Student: The target is an endonuclease NucS domain-containing protein from Deinococcus.

Target sequence: MGLYAQDADGNYVVVELKRNNATQEAVHQLSRYVEAMSNTLPITARVRGILAAPGITRPAALSLERAGLEFREMQALPSARVTAAQPTLF

Starting nanobody: QVQLQESGGGLVQPGGSLRLSCAASGDTSRLRGVGWYRQSPGKQRELVATINAIGRTDHVYSVKGRFTISRENAKNAWYLQMNSLKPEDTGVYYCHAVTFGHRESWGQGTQVTVSS

Structure prediction before any mutation:
Amino acid sequence: MGLYAQDADGNYVVVELKRNNATQEAVHQLSRYVEAMSNTLPITARVRGILAAPGITRPAALSLERAGLEFREMQALPSARVTAAQPTLF
Amino acid sequence: QVQLQESGGGLVQPGGSLRLSCAASGDTSRLRGVGWYRQSPGKQRELVATINAIGRTDHVYSVKGRFTISRENAKNAWYLQMNSLKPEDTGVYYCHAVTFGHRESWGQGTQVTVSS
Repeated sequence: MGLYAQDADGNYVVVELKRNNATQEAVHQLSRYVEAMSNTLPITARVRGILAAPGITRPAALSLERAGLEFREMQALPSARVTAAQPTLF
Repeated sequence: QVQLQESGGGLVQPGGSLRLSCAASGDTSRLRGVGWYRQSPGKQRELVATINAIGRTDHVYSVKGRFTISRENAKNAWYLQMNSLKPEDTGVYYCHAVTFGHRESWGQGTQVTVSS
């Protein structure tokens, strides 16, 4: 599930949320979203990509770093209590 | 890593023209776009123009109508056509490349001098 936000410094942020450990496919998916967003903005605008998941495979972590994207470890969320919250940055 | 090489600077009279070139080598597969910056003595480096991967250009107000950034994809080369040059355009012009992974590269700079 992908989310769009800005961080405290005004950078554009694309977040890809995974309920299970992230794989290389998740990295490719996030990369495509980040590139699409970047092409709608001036090249002076910073665009971050964050992959958020309970864990990440080693091949995926290497791919993420090579693509200049970030990983954020997240525990599985309780389903009922978190559905009312607005998406925010980690 | 992207390496950049500028060329085309020189001495020109007010009202004259120059064309700057920037050639990119190395891993250009994730190149997001290119910009030209300039720095006059005693001043901060300032943006002049940008072009992104889909060809969208932006120029700062002080050079609009006089400077044009452009790209030749087949050669990984970018240009800054500078017309109606003024003494205040004098400075070192730098090519700047940005990749989708937030990595950036700068060229060594090329001197442009607009003087009688």

Tutor: All structures and binding outcomes here are computed predictions, not experimental measurements.

Student: Numbering each chain sequentially, what does the binder edit H102S do?

Tutor: It is predicted to be harmless. In CDR3, H102 lies against the target's V47 and R48 and hydrogen-bonds to the V47 backbone. Serine only grazes V47, but binder R103 gains a hydrogen bond to the target's E65 backbone, which may compensate. The starting design remains the running best.

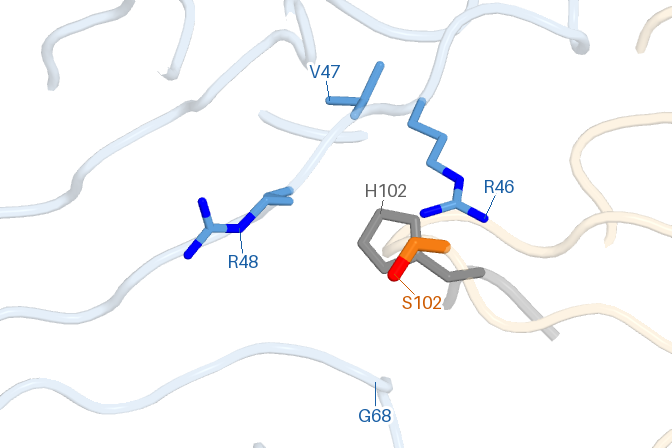
H102S near target R46, V47 and R48, with the old side chain gray, the new one orange and target residues blue. These views use one predicted model apiece and draw its polar contacts as dashes; the text goes by what most predictions agree on, which may be fewer bonds.

Student: What about I54E, in CDR2?

Tutor: Expect it to reduce affinity. Isoleucine rests against the target's N39, while glutamate finds no steady partner. Binder R32 and R103 gain backbone hydrogen bonds, but H102 loses its hold on target V47. A charged group may be a poor substitute for nonpolar contact here.

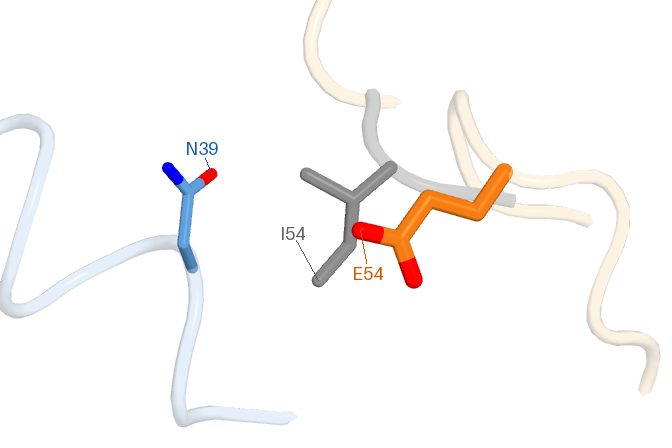
I54E beside target N39.

Student: And R32I, in CDR1?

Tutor: That is predicted to be very harmful. R32 lies along the target's S38 and I43 and hydrogen-bonds to the backbone of its loop at P42 and A45. Isoleucine cannot donate those bonds, and no reliable binding arrangement emerges.

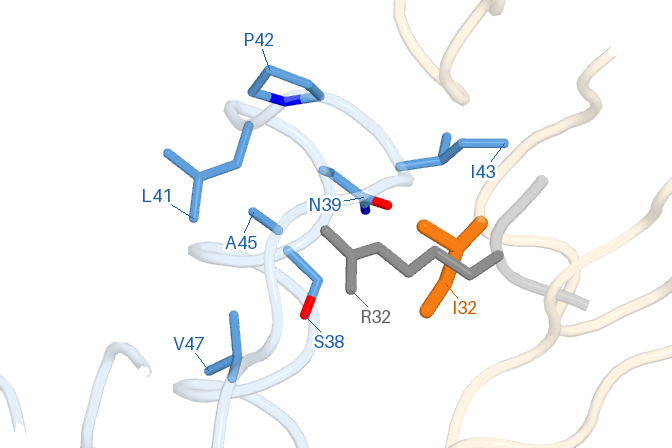
R32I with target S38, P42, I43 and A45.

Student: How does F100I fare, in CDR3?

Tutor: Predicted affinity is about unchanged. F100 covers E35 and S38 on a target helix. Isoleucine keeps only the E35 contact, and binder R30 loses its salt bridge to E35. The contacts don't explain why these losses cost so little.

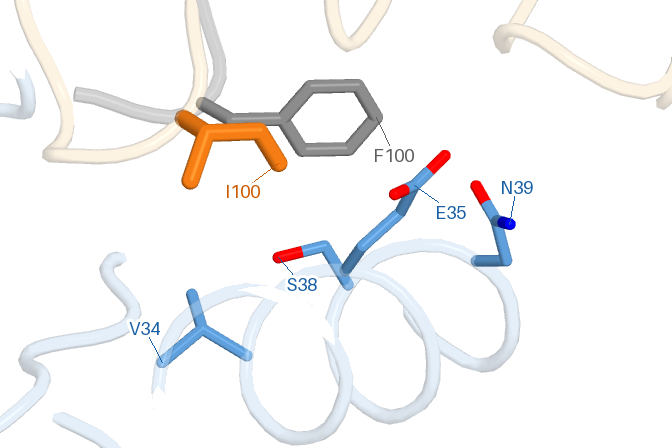
F100I with target E35, S38 and N39.

Student: What does R32H do?

Tutor: It is expected to reduce affinity, and the complex is left uncertain. Histidine can donate hydrogen bonds, but probably lacks the reach that takes arginine to the target's P42 and A45 backbone.

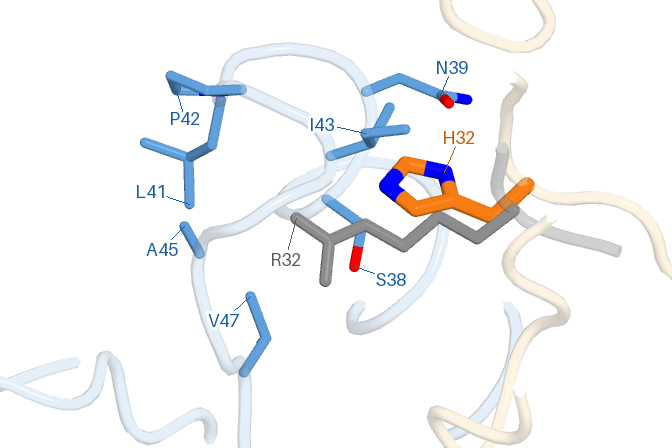
R32H with target S38, P42, I43 and A45.

Student: And A53N?

Tutor: This edit is predicted to be harmless. Alanine and asparagine alike only brush the target's N39 from CDR2, so the added amide gains no clear partner. It is not carried forward.

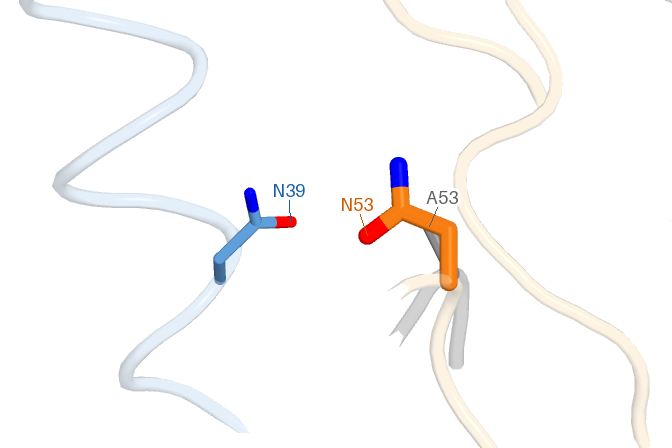
A53N beside target N39.

Student: What about N52D, R56I and F100R together?

Tutor: They are expected to reduce affinity sharply, leaving no dependable complex. In CDR2, N52 skims the target's N39, L41 and I43, and R56 skims T40. The edits alter charge at both positions and remove the ring covering target E35 and S38, so blame cannot be assigned to any one.

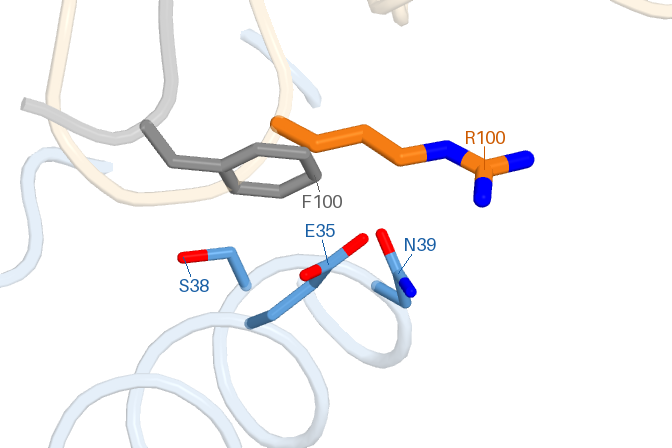
F100R with target E35, S38 and N39.

Student: What happens with T57E?

Tutor: Affinity is expected to stay about level. Neither residue at this CDR2 position makes steady contact with the target, which probably explains why the charge is tolerated. The running best keeps threonine.

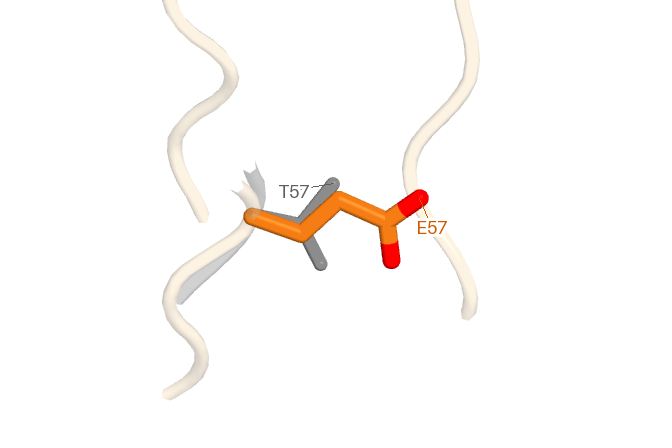
T57E, with no target residue close enough to draw.

Student: And R32S with F100N and R103K?

Tutor: The combination is predicted to be very harmful, and the binder has no clear placement. Small polar residues replace the arginine holding the target's loop and the ring on its helix, while R103 had only light contact with target R66. Losing R32 could suffice, judging by the earlier edits, but this candidate cannot show that.

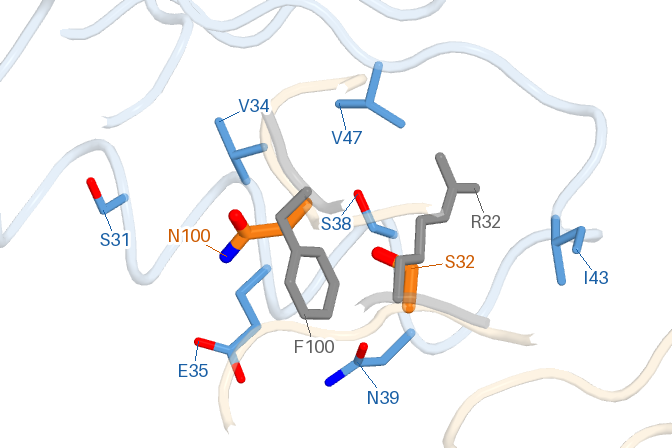
R32S and F100N with target E35, S38 and I43.

Student: What does G35Y do?

Tutor: A large drop in affinity is predicted. This CDR1 glycine sits just within reach of the target's I43, and with tyrosine no convincing complex forms. There is probably no room for a bulky ring.

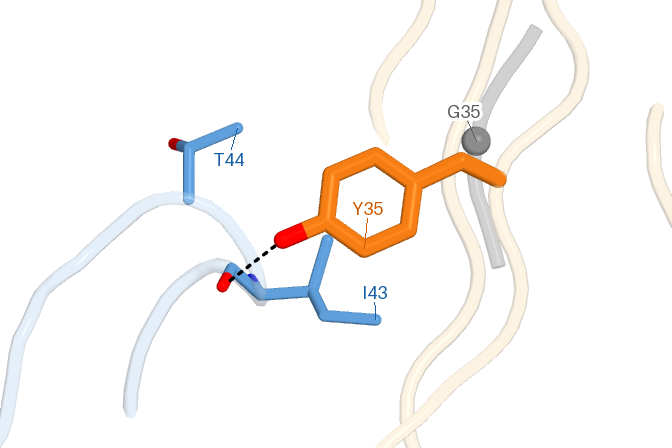
G35Y near target I43 and T44.

Student: How about F100W?

Tutor: It is predicted to be harmful. Tryptophan lies against the target's E35 and S38 just as phenylalanine does, so the contacts offer no explanation. The larger ring system may fit the helix less well.

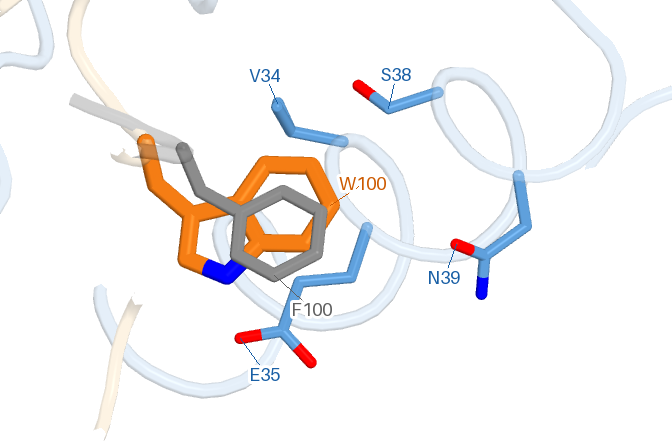
F100W with target E35, S38 and N39.

Student: And N52F, I54V and G101F together?

Tutor: They are expected to reduce affinity. F52 settles against the target's P42 and I43, and F101 in CDR3 against A67, where the old residues made only glancing contact. Binder R32 and R56 add backbone hydrogen bonds, and V98 meets target I43. Valine, however, largely lets go of target N39. The responsible edit is unclear, but more contacts evidently need not mean a better prediction.

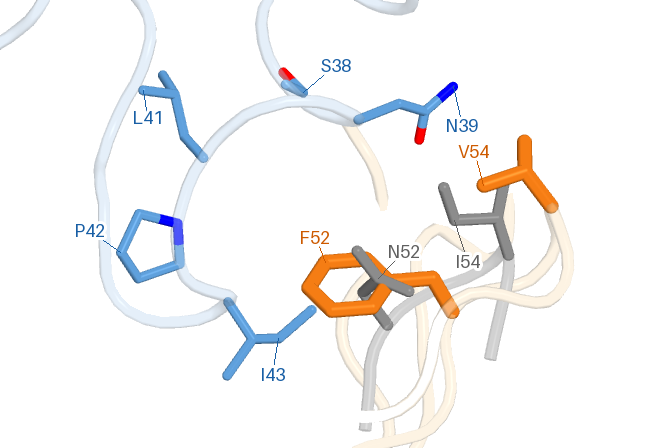
N52F and I54V with target N39, P42 and I43.

Student: What about F100Y?

Tutor: This is predicted to be helpful, and it becomes the running best. Tyrosine keeps the ring against the target's E35 and S38 and adds a hydrogen bond to N39. Its hydroxyl probably accounts for the gain, supplying a polar partner without tryptophan's bulk.

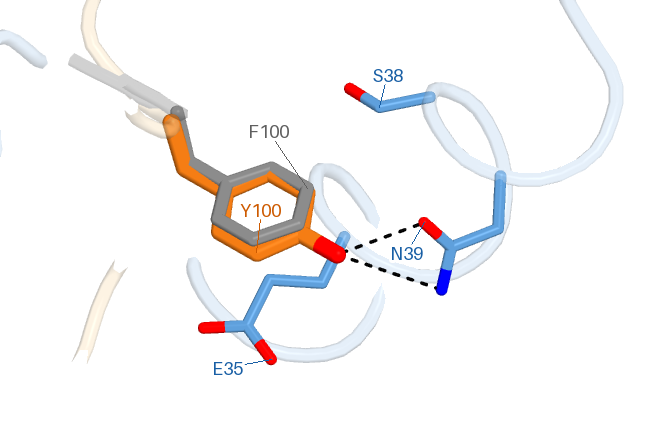
F100Y with target E35, S38 and N39.

Student: On that background, what do R32V, R56Y and V98Y do?

Tutor: Together they are expected to reduce affinity greatly, with no trustworthy arrangement of the chains. Valine cannot make R32's hydrogen bonds, and tyrosines replace R56, now against target P42, and CDR3's V98, near target I43. All three disturb the same target loop, and their effects cannot be separated.

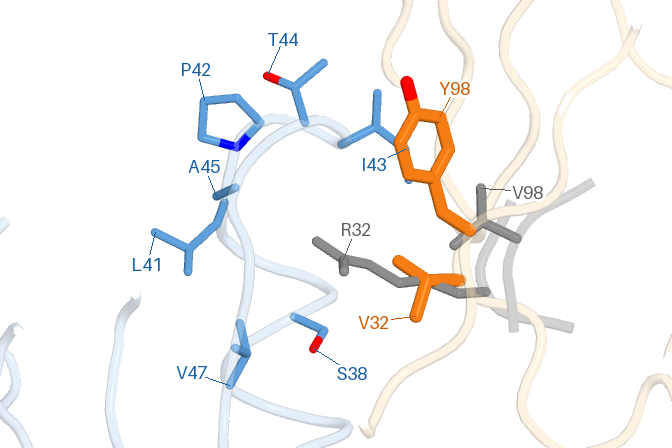
R32V and V98Y with target P42, I43 and A45.

Student: And R30Y, G33S and R56W?

Tutor: That set is predicted to be very harmful, leaving the binder's position unresolved. Tyrosine cannot form the salt bridge between CDR1's R30 and target E35. Serine adds bulk near target I43, and tryptophan replaces the arginine against target P42. Any of these could contribute.

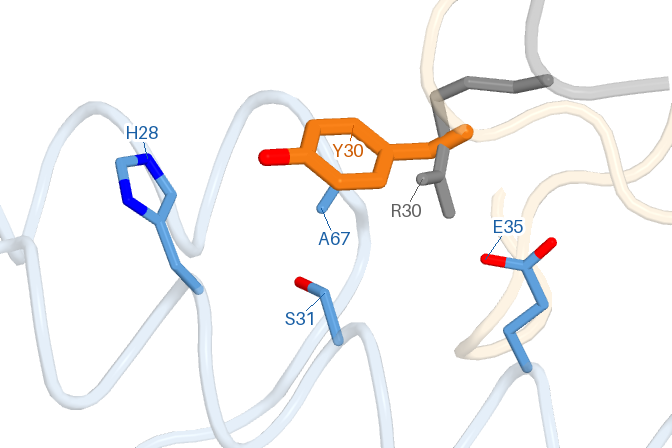
R30Y with target E35 and A67.

Student: What does G101A do?

Tutor: It is expected to enhance affinity, and joins Y100 in the running best. Glycine only skirts the target's A67 and G68, whereas alanine nestles against A67, although binder H102 loses some contact with target V47. The methyl group may fill a small gap or stiffen CDR3. Phenylalanine also reached A67, but its accompanying edits prevent a fair comparison.

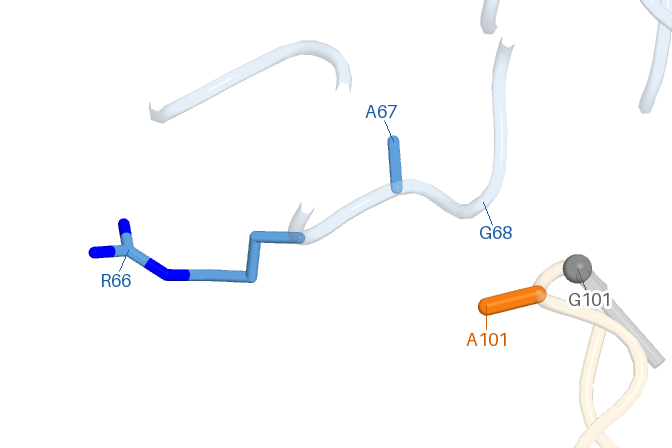
G101A with target R66, A67 and G68.

Student: What about T28I, T57E and H102N?

Tutor: Together they are predicted to be helpful, and all three enter the running best. Positions 28, in CDR1, and 57 have no steady target contact before or after. Like the histidine it replaces, N102 rests on the target's R46 and hydrogen-bonds to the V47 backbone. Binder R103 gains a bond to the target's E65 backbone, while A101 loses its close fit with A67. No single edit can be credited, though T57E alone made little difference earlier.

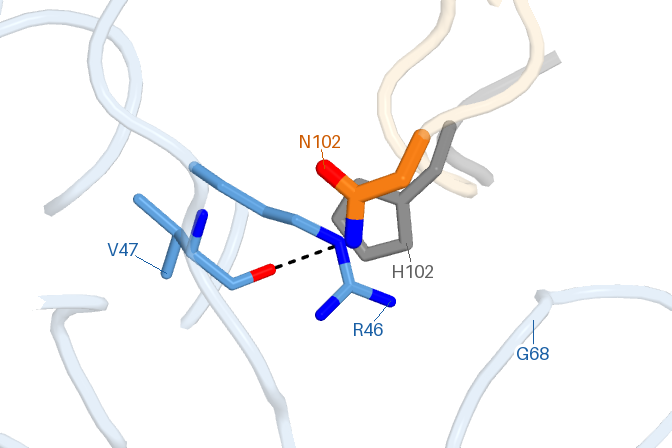
H102N with target R46, V47 and G68.

Student: And the binder edits V34M, I54N and Y100R?

Tutor: Expect a steep loss of affinity, with no credible complex. Methionine enlarges a CDR1 residue close to target I43, asparagine removes the nonpolar contact with target N39, and arginine replaces the ring that lies on the helix and bonds to N39. Arginine at 100 has appeared only alongside other edits, so its share is unknown.

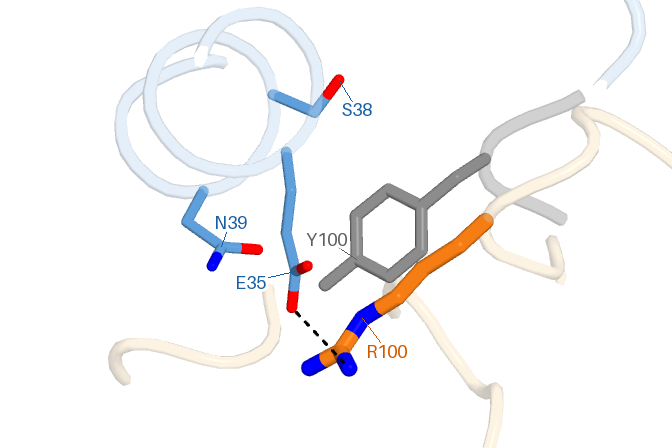
Y100R with target E35, S38 and N39.

Student: What does T50I do?

Tutor: It is predicted to be very harmful. Both residues at this CDR2 position contact the target's I43, but binder R56 loses its hydrogen bond to the target's T40 backbone. The larger side chain may shift CDR2, though the contacts hardly explain so large a penalty.

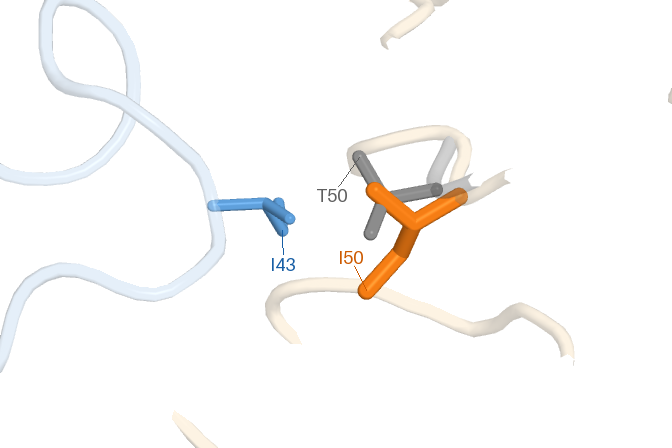
T50I beside target I43.

Student: Which design is best overall?

Tutor: The one carrying T28I, T57E, F100Y, G101A and H102N. Its predicted binding is far better than the start's, and its interface is modelled with confidence.

Final sequence: QVQLQESGGGLVQPGGSLRLSCAASGDISRLRGVGWYRQSPGKQRELVATINAIGREDHVYSVKGRFTISRENAKNAWYLQMNSLKPEDTGVYYCHAVTYANRESWGQGTQVTVSS

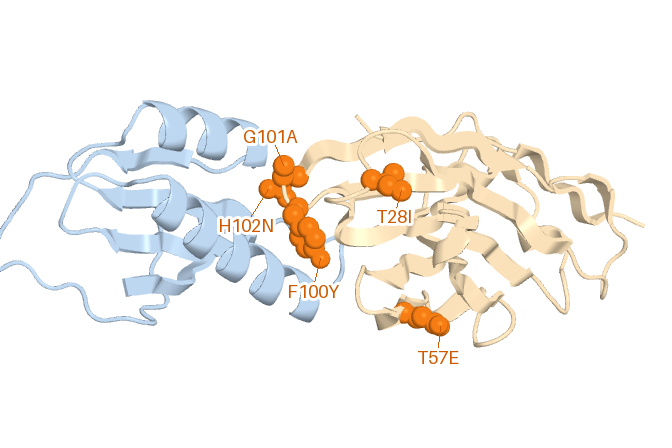
The final complex, with the target pale blue, the binder pale orange and side chains that differ from the start as orange spheres.

Student: So what does this target want from a binder?

Tutor: The predictions favor arginine at binder position 32, long enough to hydrogen-bond to the target's loop backbone at P42 and A45. On the neighboring helix, they favor tyrosine at 100 against E35, S38 and N39, with R30 pairing with E35 and nonpolar I54 against N39. Near the target's I43, they favor compact residues, glycine at 35 and threonine at 50, and alanine suits position 101 near A67.

Hydrogen bonds to the target's backbone complete the modelled interface: N52 to N39, R56 to T40, N102 to V47, and R103 to E65 and R66. Binder positions 53, 57 and 102 tolerate some variation. The predictions argue against replacing R32, adding bulk at 35 or 50, and placing glutamate at 54 or tryptophan at 100.